# Tuning a minibinder against 5-formyltetrahydrofolate cyclo-ligase

The target is 5-formyltetrahydrofolate cyclo-ligase from Bacillaceae.

Target sequence: MDKTELRKSMIAYLKSLDAREKQNIEEKLHARLFSSNLWNHAKTIGITVSQGFEWDTKPIIETGWGQGKTVCVPKCVPEEKKLLFYRLDLFGQLEKSFFNLLEPKTNETEQVDKQKIDLLVVPGLVFNTKGYRIGFGGGYYDRFLADFPNDTVSLVYSEQIREDLPLQSYDIAVKHIVTENGILK

Starting binder: MTDKEIEKILKVISEGVEDDLGLGSADVAAMDYDERLALLRKLLKRNPKFNPSEEEIKEMADYLRRKLN

Here is the predicted structure of the unmutated complex.
């Protein structure tokens, strides 16, 4: 199965989860993250603002704030094919763009250097047990991770795990995977 | 077209799309080129005040790939 077919199949599966199932899975994933040493030792978190079928990151962001962590969220710079991360102190610092894309308002937020992010929560659709992933296709996280010096983790429901991913030499594995059943690596 | 002009049109034509079609930014990010074109043509048909050329629609599809992928 090629990358496009894997993405479409997984998105269809994630969308098939009713709200109660999705919430139950999210609660397990969040609890596993929050009980981990990765989370507890991190002072600055990098994380996406999730949408739609994605696992909800809003409770993770709120928990980080409640614990006194710095939470940073990305904005894509398409001209340079880069992600830049900005400190988010409240959801009102997000702006909605086309297709309900949420990004930090750059005039109200401060950019945070890559090396200051202690733990990066990396999104993806399909993972293997070695931490390689199929994302949305643009390669933004693979490029970001090439020189990211700190810990990385993905929240992965067990149904998102596949062993034979079509990978390239430039794909970069996340260091840790948290599943609903525990920390896989 | 400039990226700002594209963004302005995209903001208008994408209003209500998630409620109506169940498509948010993550869904659009996962689309291939032909799917992005089909979506843009569908949304522009709903917004006849915009009449971009075929070349401009292709520019909008490329911008979506660069921004959302």

Every structure and binding verdict here is computed, not measured.

## 1. K11G/E18I

In the starting binder, Lys11 rests against target Phe98 and Glu18 hydrogen-bonds to target Asn100. Variant K11G/E18I gives a large loss in predicted affinity, so the start remains the incumbent.

The binder docks differently, with Gly11 making a backbone hydrogen bond to target Asn100 and Ile18 meeting target Gln51 and Phe53. Glycine may loosen the first helix, and isoleucine cannot replace a side-chain hydrogen bond, but the two effects can't be separated.

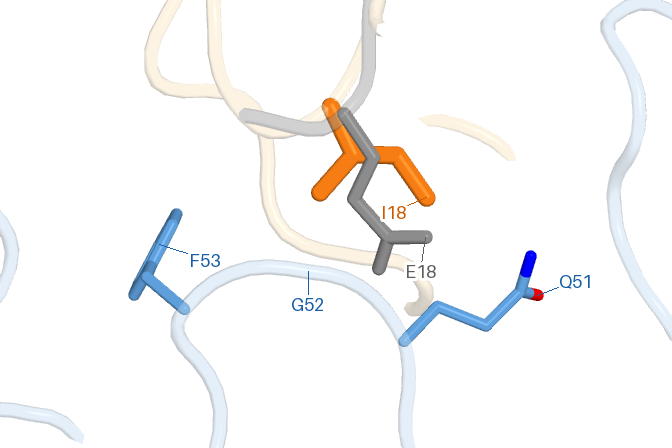
E18I near target Gln51, Gly52 and Phe53, with the old binder overlaid on the new pose (old side chain gray, new orange, target blue). Only one of the repeated predictions is pictured each time, with dashes for its possible hydrogen bonds; only those that persist from model to model count as bonds in the text.

## 2. R65K

Binder Arg65, in the fifth helix, has no lasting contact with the target. If I had to sum up the prediction for R65K in a word, it'd be neutral, and the incumbent stays.

Lys65 only grazes target Gly137. Keeping the charge at a peripheral position probably changes little.

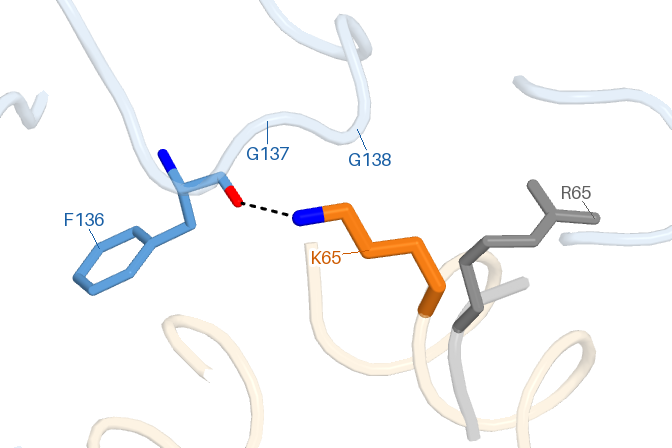
R65K beside target Phe136, Gly137 and Gly138.

## 3. A26G

Ala26, in the binder's third helix, sits against target Phe53 and Phe136. A26G weakens predicted binding and is dropped.

Gly26 merely brushes those rings and target Ile11. Removing the methyl group likely costs both hydrophobic contact and helix stability.

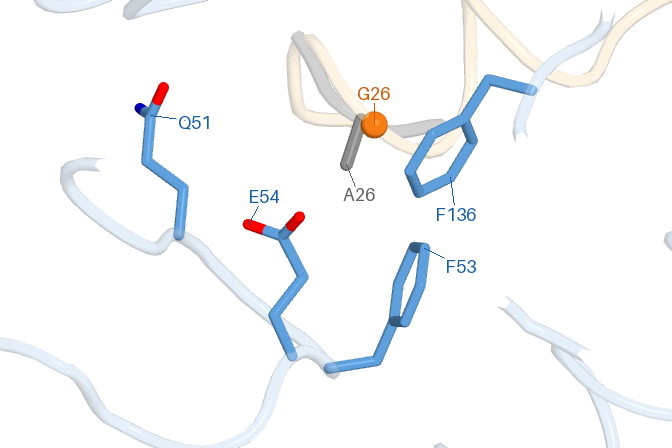
A26G among target Gln51, Phe53, Glu54 and Phe136.

## 4. D3Y

Asp3, in the binder's first helix, holds its negative charge near target Glu79. D3Y brings a gain in predicted affinity, and this candidate becomes the incumbent.

Tyr3 lies against target Pro78 and Glu79. Binder Arg66 now also touches Pro78 and hydrogen-bonds to its backbone, though it nears the like charge of target Lys81. The gain plausibly comes from trading repulsion between acids for contact along this loop.

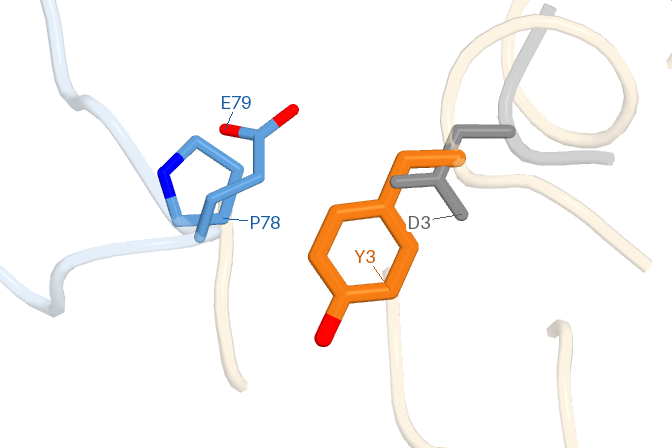
D3Y next to target Pro78 and Glu79.

## 5. D27P

Binder Asp27, in the third helix, forms a salt bridge with target Lys15. Summed up briefly, the prediction for D27P is much worse.

Pro27 contacts target Phe53 and binder Ala26 picks up target Phe136, but the bridge is gone and binder Ser25 stops leaning on target Phe99. Proline has neither a charge nor a backbone NH, so it may distort the helix as well as break the ion pair.

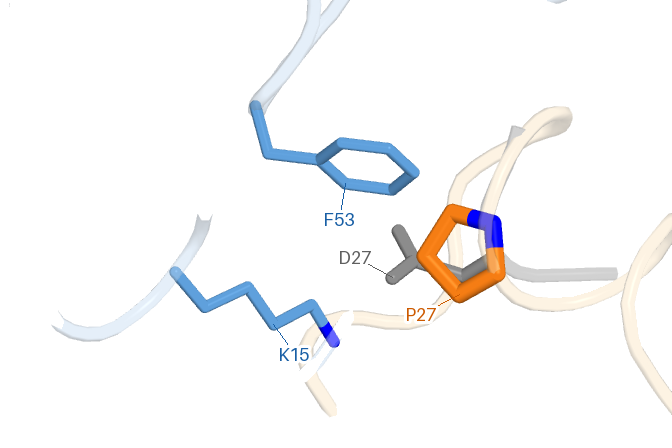
D27P with target Lys15 and Phe53.

## 6. A29L

Further along that helix, Ala29 touches target Phe136. A29L in the binder sharply weakens modelled binding.

Leu29 meets the same ring, and binder Glu18 adds contact with target Asn100, so the contacts don't explain the drop. My guess is that the space suits a methyl group and little more.

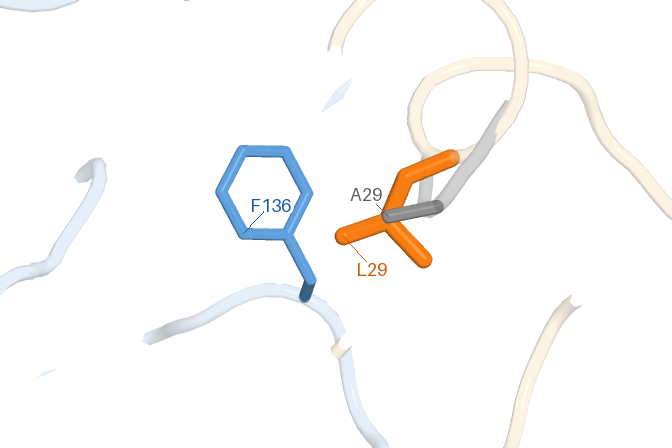
A29L facing target Phe136.

## 7. A29L/K67F

Binder Ala29 touches target Phe136. Lys67, in the binder's fifth helix, contacts target Cys76, Pro78 and Phe98, hydrogen-bonds to the Cys76 backbone and pairs with target Glu103. Variant A29L/K67F shows a large loss in predicted affinity.

Phe67 keeps the nonpolar contacts and adds target Leu101, but forfeits the polar ones. Leu29 hardly reaches Phe136, binder Ser14 and Leu68 come away from target Phe98, and binder Ser25 no longer rests on target Phe99. A29L is already very costly alone, so the share due to K67F is unclear.

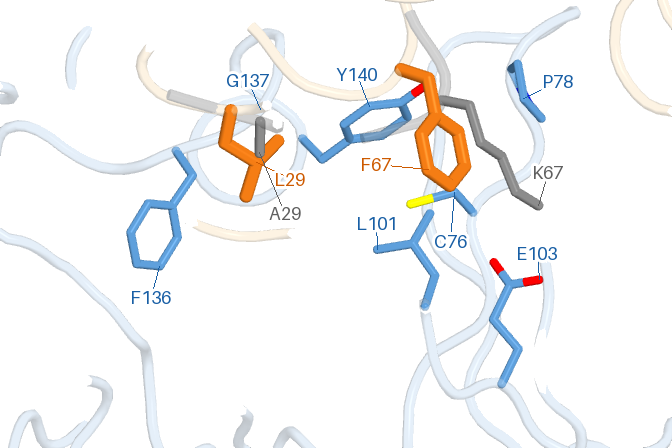
A29L/K67F with target Cys76, Pro78, Leu101, Glu103 and Phe136.

## 8. A26L/A29L

In the incumbent, Ala26 lies against target Phe53 and Glu54, and Ala29 against target Phe136. My one word for the A26L/A29L prediction would be worse.

Both leucines keep those partners, Leu26 also reaches Phe136, and binder Asn69 gains a hydrogen bond to the backbone of target Gly138. The loss is milder than with A29L alone, which suggests that position 26 can make use of a longer side chain.

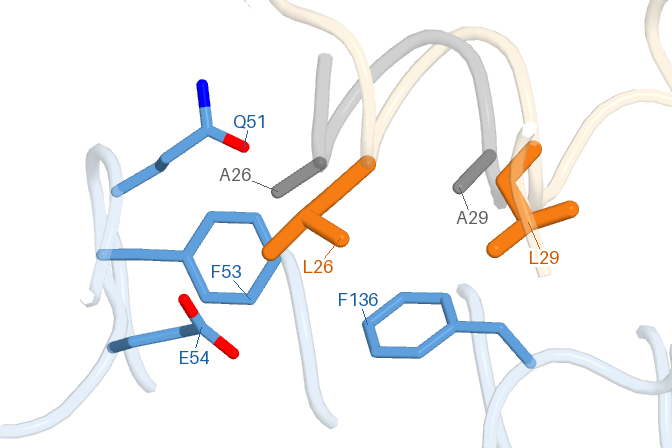
A26L/A29L among target Gln51, Phe53, Glu54 and Phe136.

## 9. Y3K

Binder Tyr3 covers target Pro78 and Glu79. Y3K is predicted to weaken binding, so the tyrosine stays.

Lys3 forms a salt bridge with Glu79 but leaves Pro78, and binder Arg66 loses its hydrogen bond to that proline's backbone. An exposed ion pair seems to be worth less here than a ring lying across the loop.

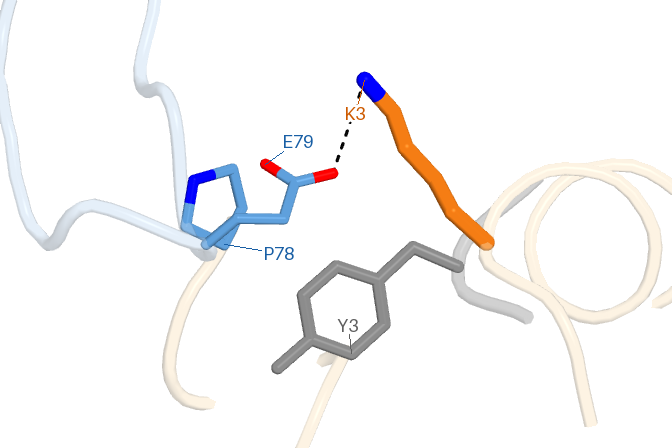
Y3K beside target Pro78 and Glu79.

## 10. S14I

Ser14, in the binder's first helix, nestles against target Phe98 and Phe99 and hydrogen-bonds to the Phe99 backbone. S14I leads to a loss in predicted affinity.

Ile14 touches both rings but cannot make that bond. Binder Glu18, Leu23 and Leu68 gain contact with Phe99 while Val17 and Leu43 lose it, and Glu18 gives up its hydrogen bond to target Asn100. Even in this greasy patch, a small hydroxyl group apparently fits better than branched bulk.

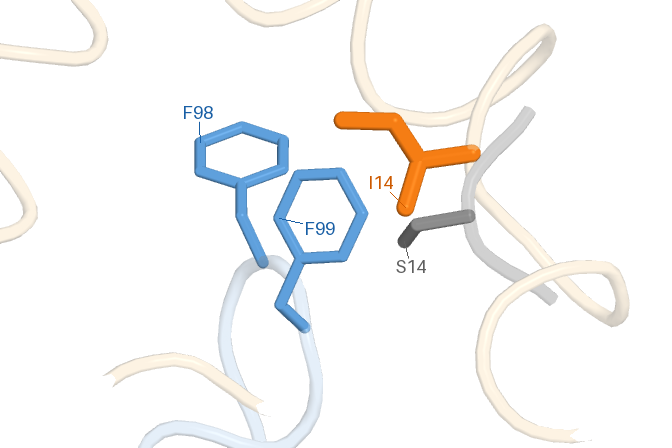
S14I against target Phe98 and Phe99.

## 11. Y3D/A29F

Binder Tyr3 lies on target Pro78 and Glu79, and binder Ala29 on target Phe136. Together, the Y3D/A29F swaps greatly weaken computed binding.

Asp3 again faces the like charge of Glu79, and binder Arg66 lets go of Pro78. Phe29 still touches Phe136, and binder Asn69 gains a backbone hydrogen bond with target Gly139. Undoing D3Y should account for some of the loss, and bulk at position 29 may add to it.

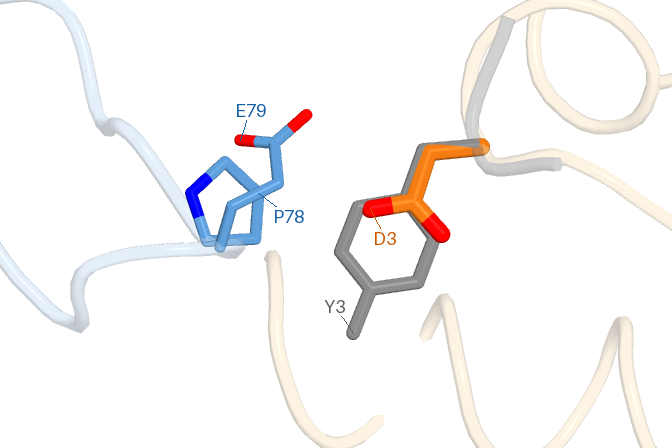
Y3D near target Pro78 and Glu79.

## 12. V28E/R65I

Val28, in the binder's third helix, presses on target Phe99, while binder Arg65 skims target Gly137. In short, V28E/R65I is predicted to be far worse.

This candidate can't be placed reliably on the target, so there are no new contacts to read. I suspect the charge pushed into the hydrophobic cluster around Phe99, though neither swap is tested alone.

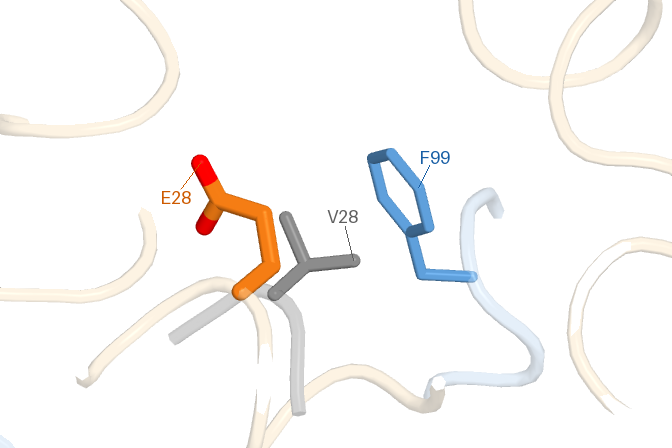
V28E with target Phe99.

## 13. A26R/N69G

Binder Ala26 touches target Phe53 and Glu54, and the binder's terminal Asn69 rests on target Gly137 and Gly138. Variant A26R/N69G yields a gain in predicted affinity, and both swaps join D3Y in the new incumbent.

Arg26 spans target Phe53, Glu54 and Phe136 and forms a salt bridge with Glu54. Gly69 hydrogen-bonds backbone to backbone with Gly138, and binder Arg65 bonds to the Gly137 backbone. Arginine's long stem and charged tip seem well matched to aromatic rings beside an acid, while glycine may help the tail settle. Neither can take sole credit.

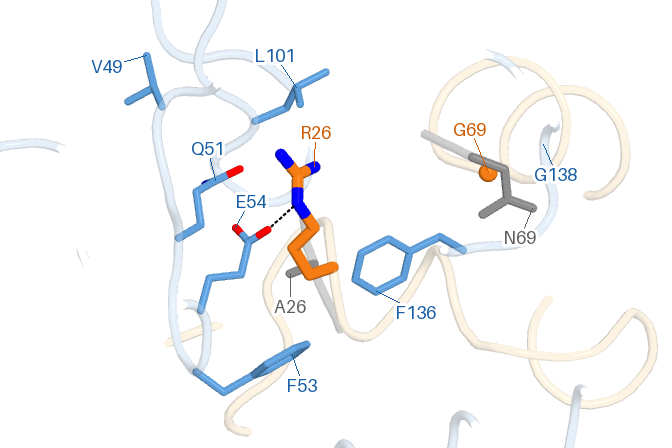
A26R/N69G with target Phe53, Glu54, Phe136 and Gly138.

## 14. S25P

Ser25, in the binder's third helix, hydrogen-bonds to target Gln51, shares a backbone hydrogen bond with target Phe99, and touches both Phe99 and Leu101. In a word, the prediction for S25P is neutral, and the serine stays.

Pro25 gives up those bonds and sits against target Gln51, Asn100 and Leu101. The new packing may compensate, and proline is often tolerated near the start of a helix.

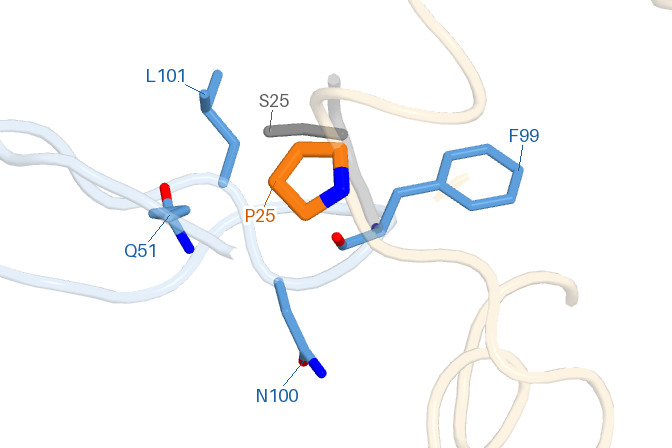
S25P among target Gln51, Phe99, Asn100 and Leu101.

## 15. E15P

Glu15 lies in the loop after the binder's first helix, with no regular partner on the target. E15P in the binder weakens predicted binding.

Pro15 has no such partner either, so contacts offer no explanation. Proline may constrain the turn that positions binder Ser14 and Val17.

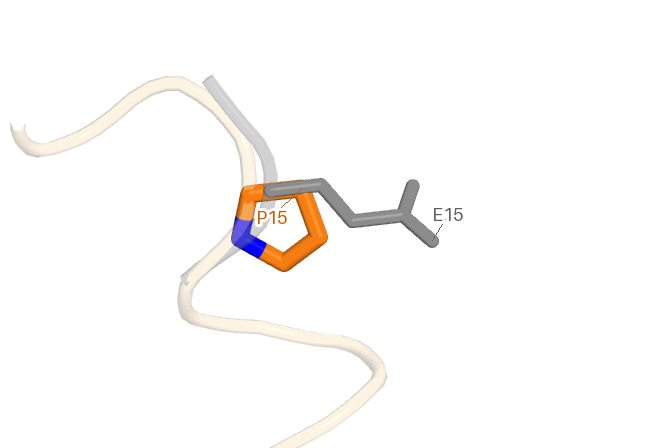
E15P, with no target residue near enough to draw.

## 16. K11L

In the incumbent's first helix, Lys11 only brushes target Phe98. K11L comes out at about parity in predicted affinity and isn't carried forward.

Leu11 rests on target Ser97 instead, which looks like an even trade at the rim of the interface.

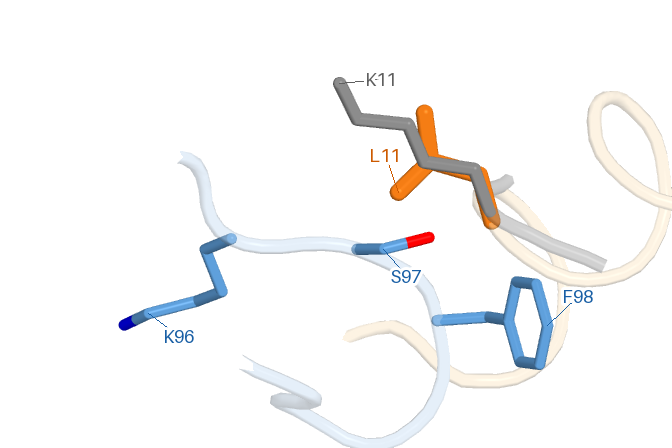
K11L beside target Lys96, Ser97 and Phe98.

## 17. V17A/R26G

Val17, in the binder's second helix, touches target Phe99. Binder Arg26 lies along target Phe53 and Phe136 and pairs with Glu54. If I had to give the V17A/R26G prediction one word, it'd be worse.

Ala17 still reaches Phe99, but Gly26 loses the salt bridge and only skims target Ile11, Phe53 and Phe136. Binder Arg65 also loses its bond to target Gly137. The earlier A26G result points toward the glycine, although V17A may contribute.

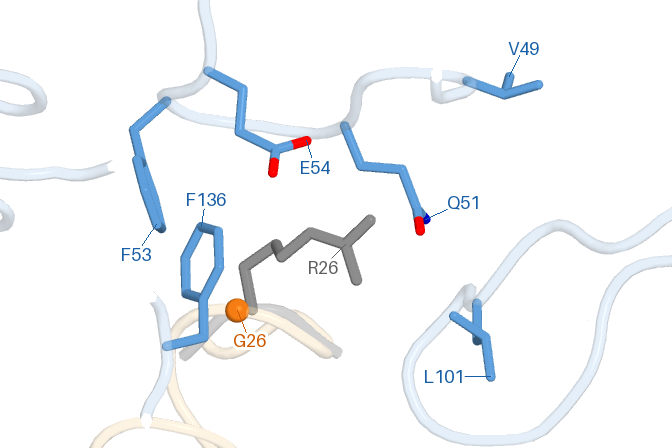
R26G among target Phe53, Glu54 and Phe136.

## What the predictions favor

The best design is candidate 13, which carries D3Y/A26R/N69G. Its modelled interface is confident, and it is predicted to bind far better than the start.

Final binder: MTYKEIEKILKVISEGVEDDLGLGSRDVAAMDYDERLALLRKLLKRNPKFNPSEEEIKEMADYLRRKLG

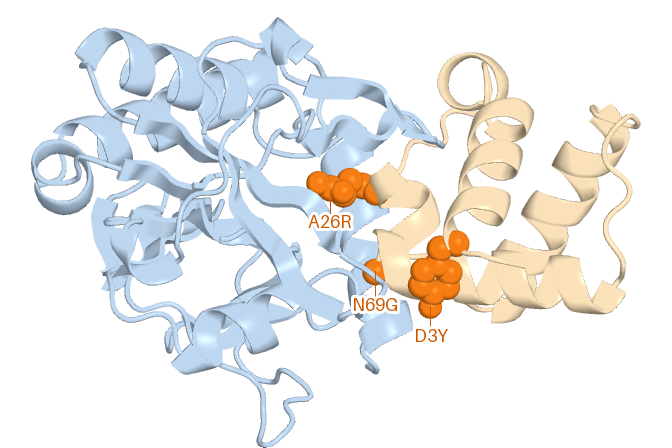
The final complex, with the target pale blue, the binder pale orange and side chains that differ from the start as orange spheres.

The modelled interface centers on target Phe98 and Phe99. The predictions favor keeping them wrapped in the binder's largely nonpolar Leu10, Val17, Val28, Leu39, Leu43, Tyr63, Leu64 and Leu68, with the small Ser14 bonding to the target backbone.

Around that core, they favor tyrosine over aspartate or lysine at binder position 3, facing target Pro78 and Glu79, and alanine at 29, against target Phe136. A long, positive side chain at 26, reaching target Glu54, does well together with glycine at 69. The salt bridges from binder Asp27 to target Lys15 and from binder Lys67 to target Glu103 look worth keeping, though the evidence for the latter is weaker.

The binder tolerates K11L, S25P and R65K with no predicted benefit. The predictions argue against glycine at 26, bulk at 14 or 29, proline at 15 or 27 and, less certainly, a charge at 28.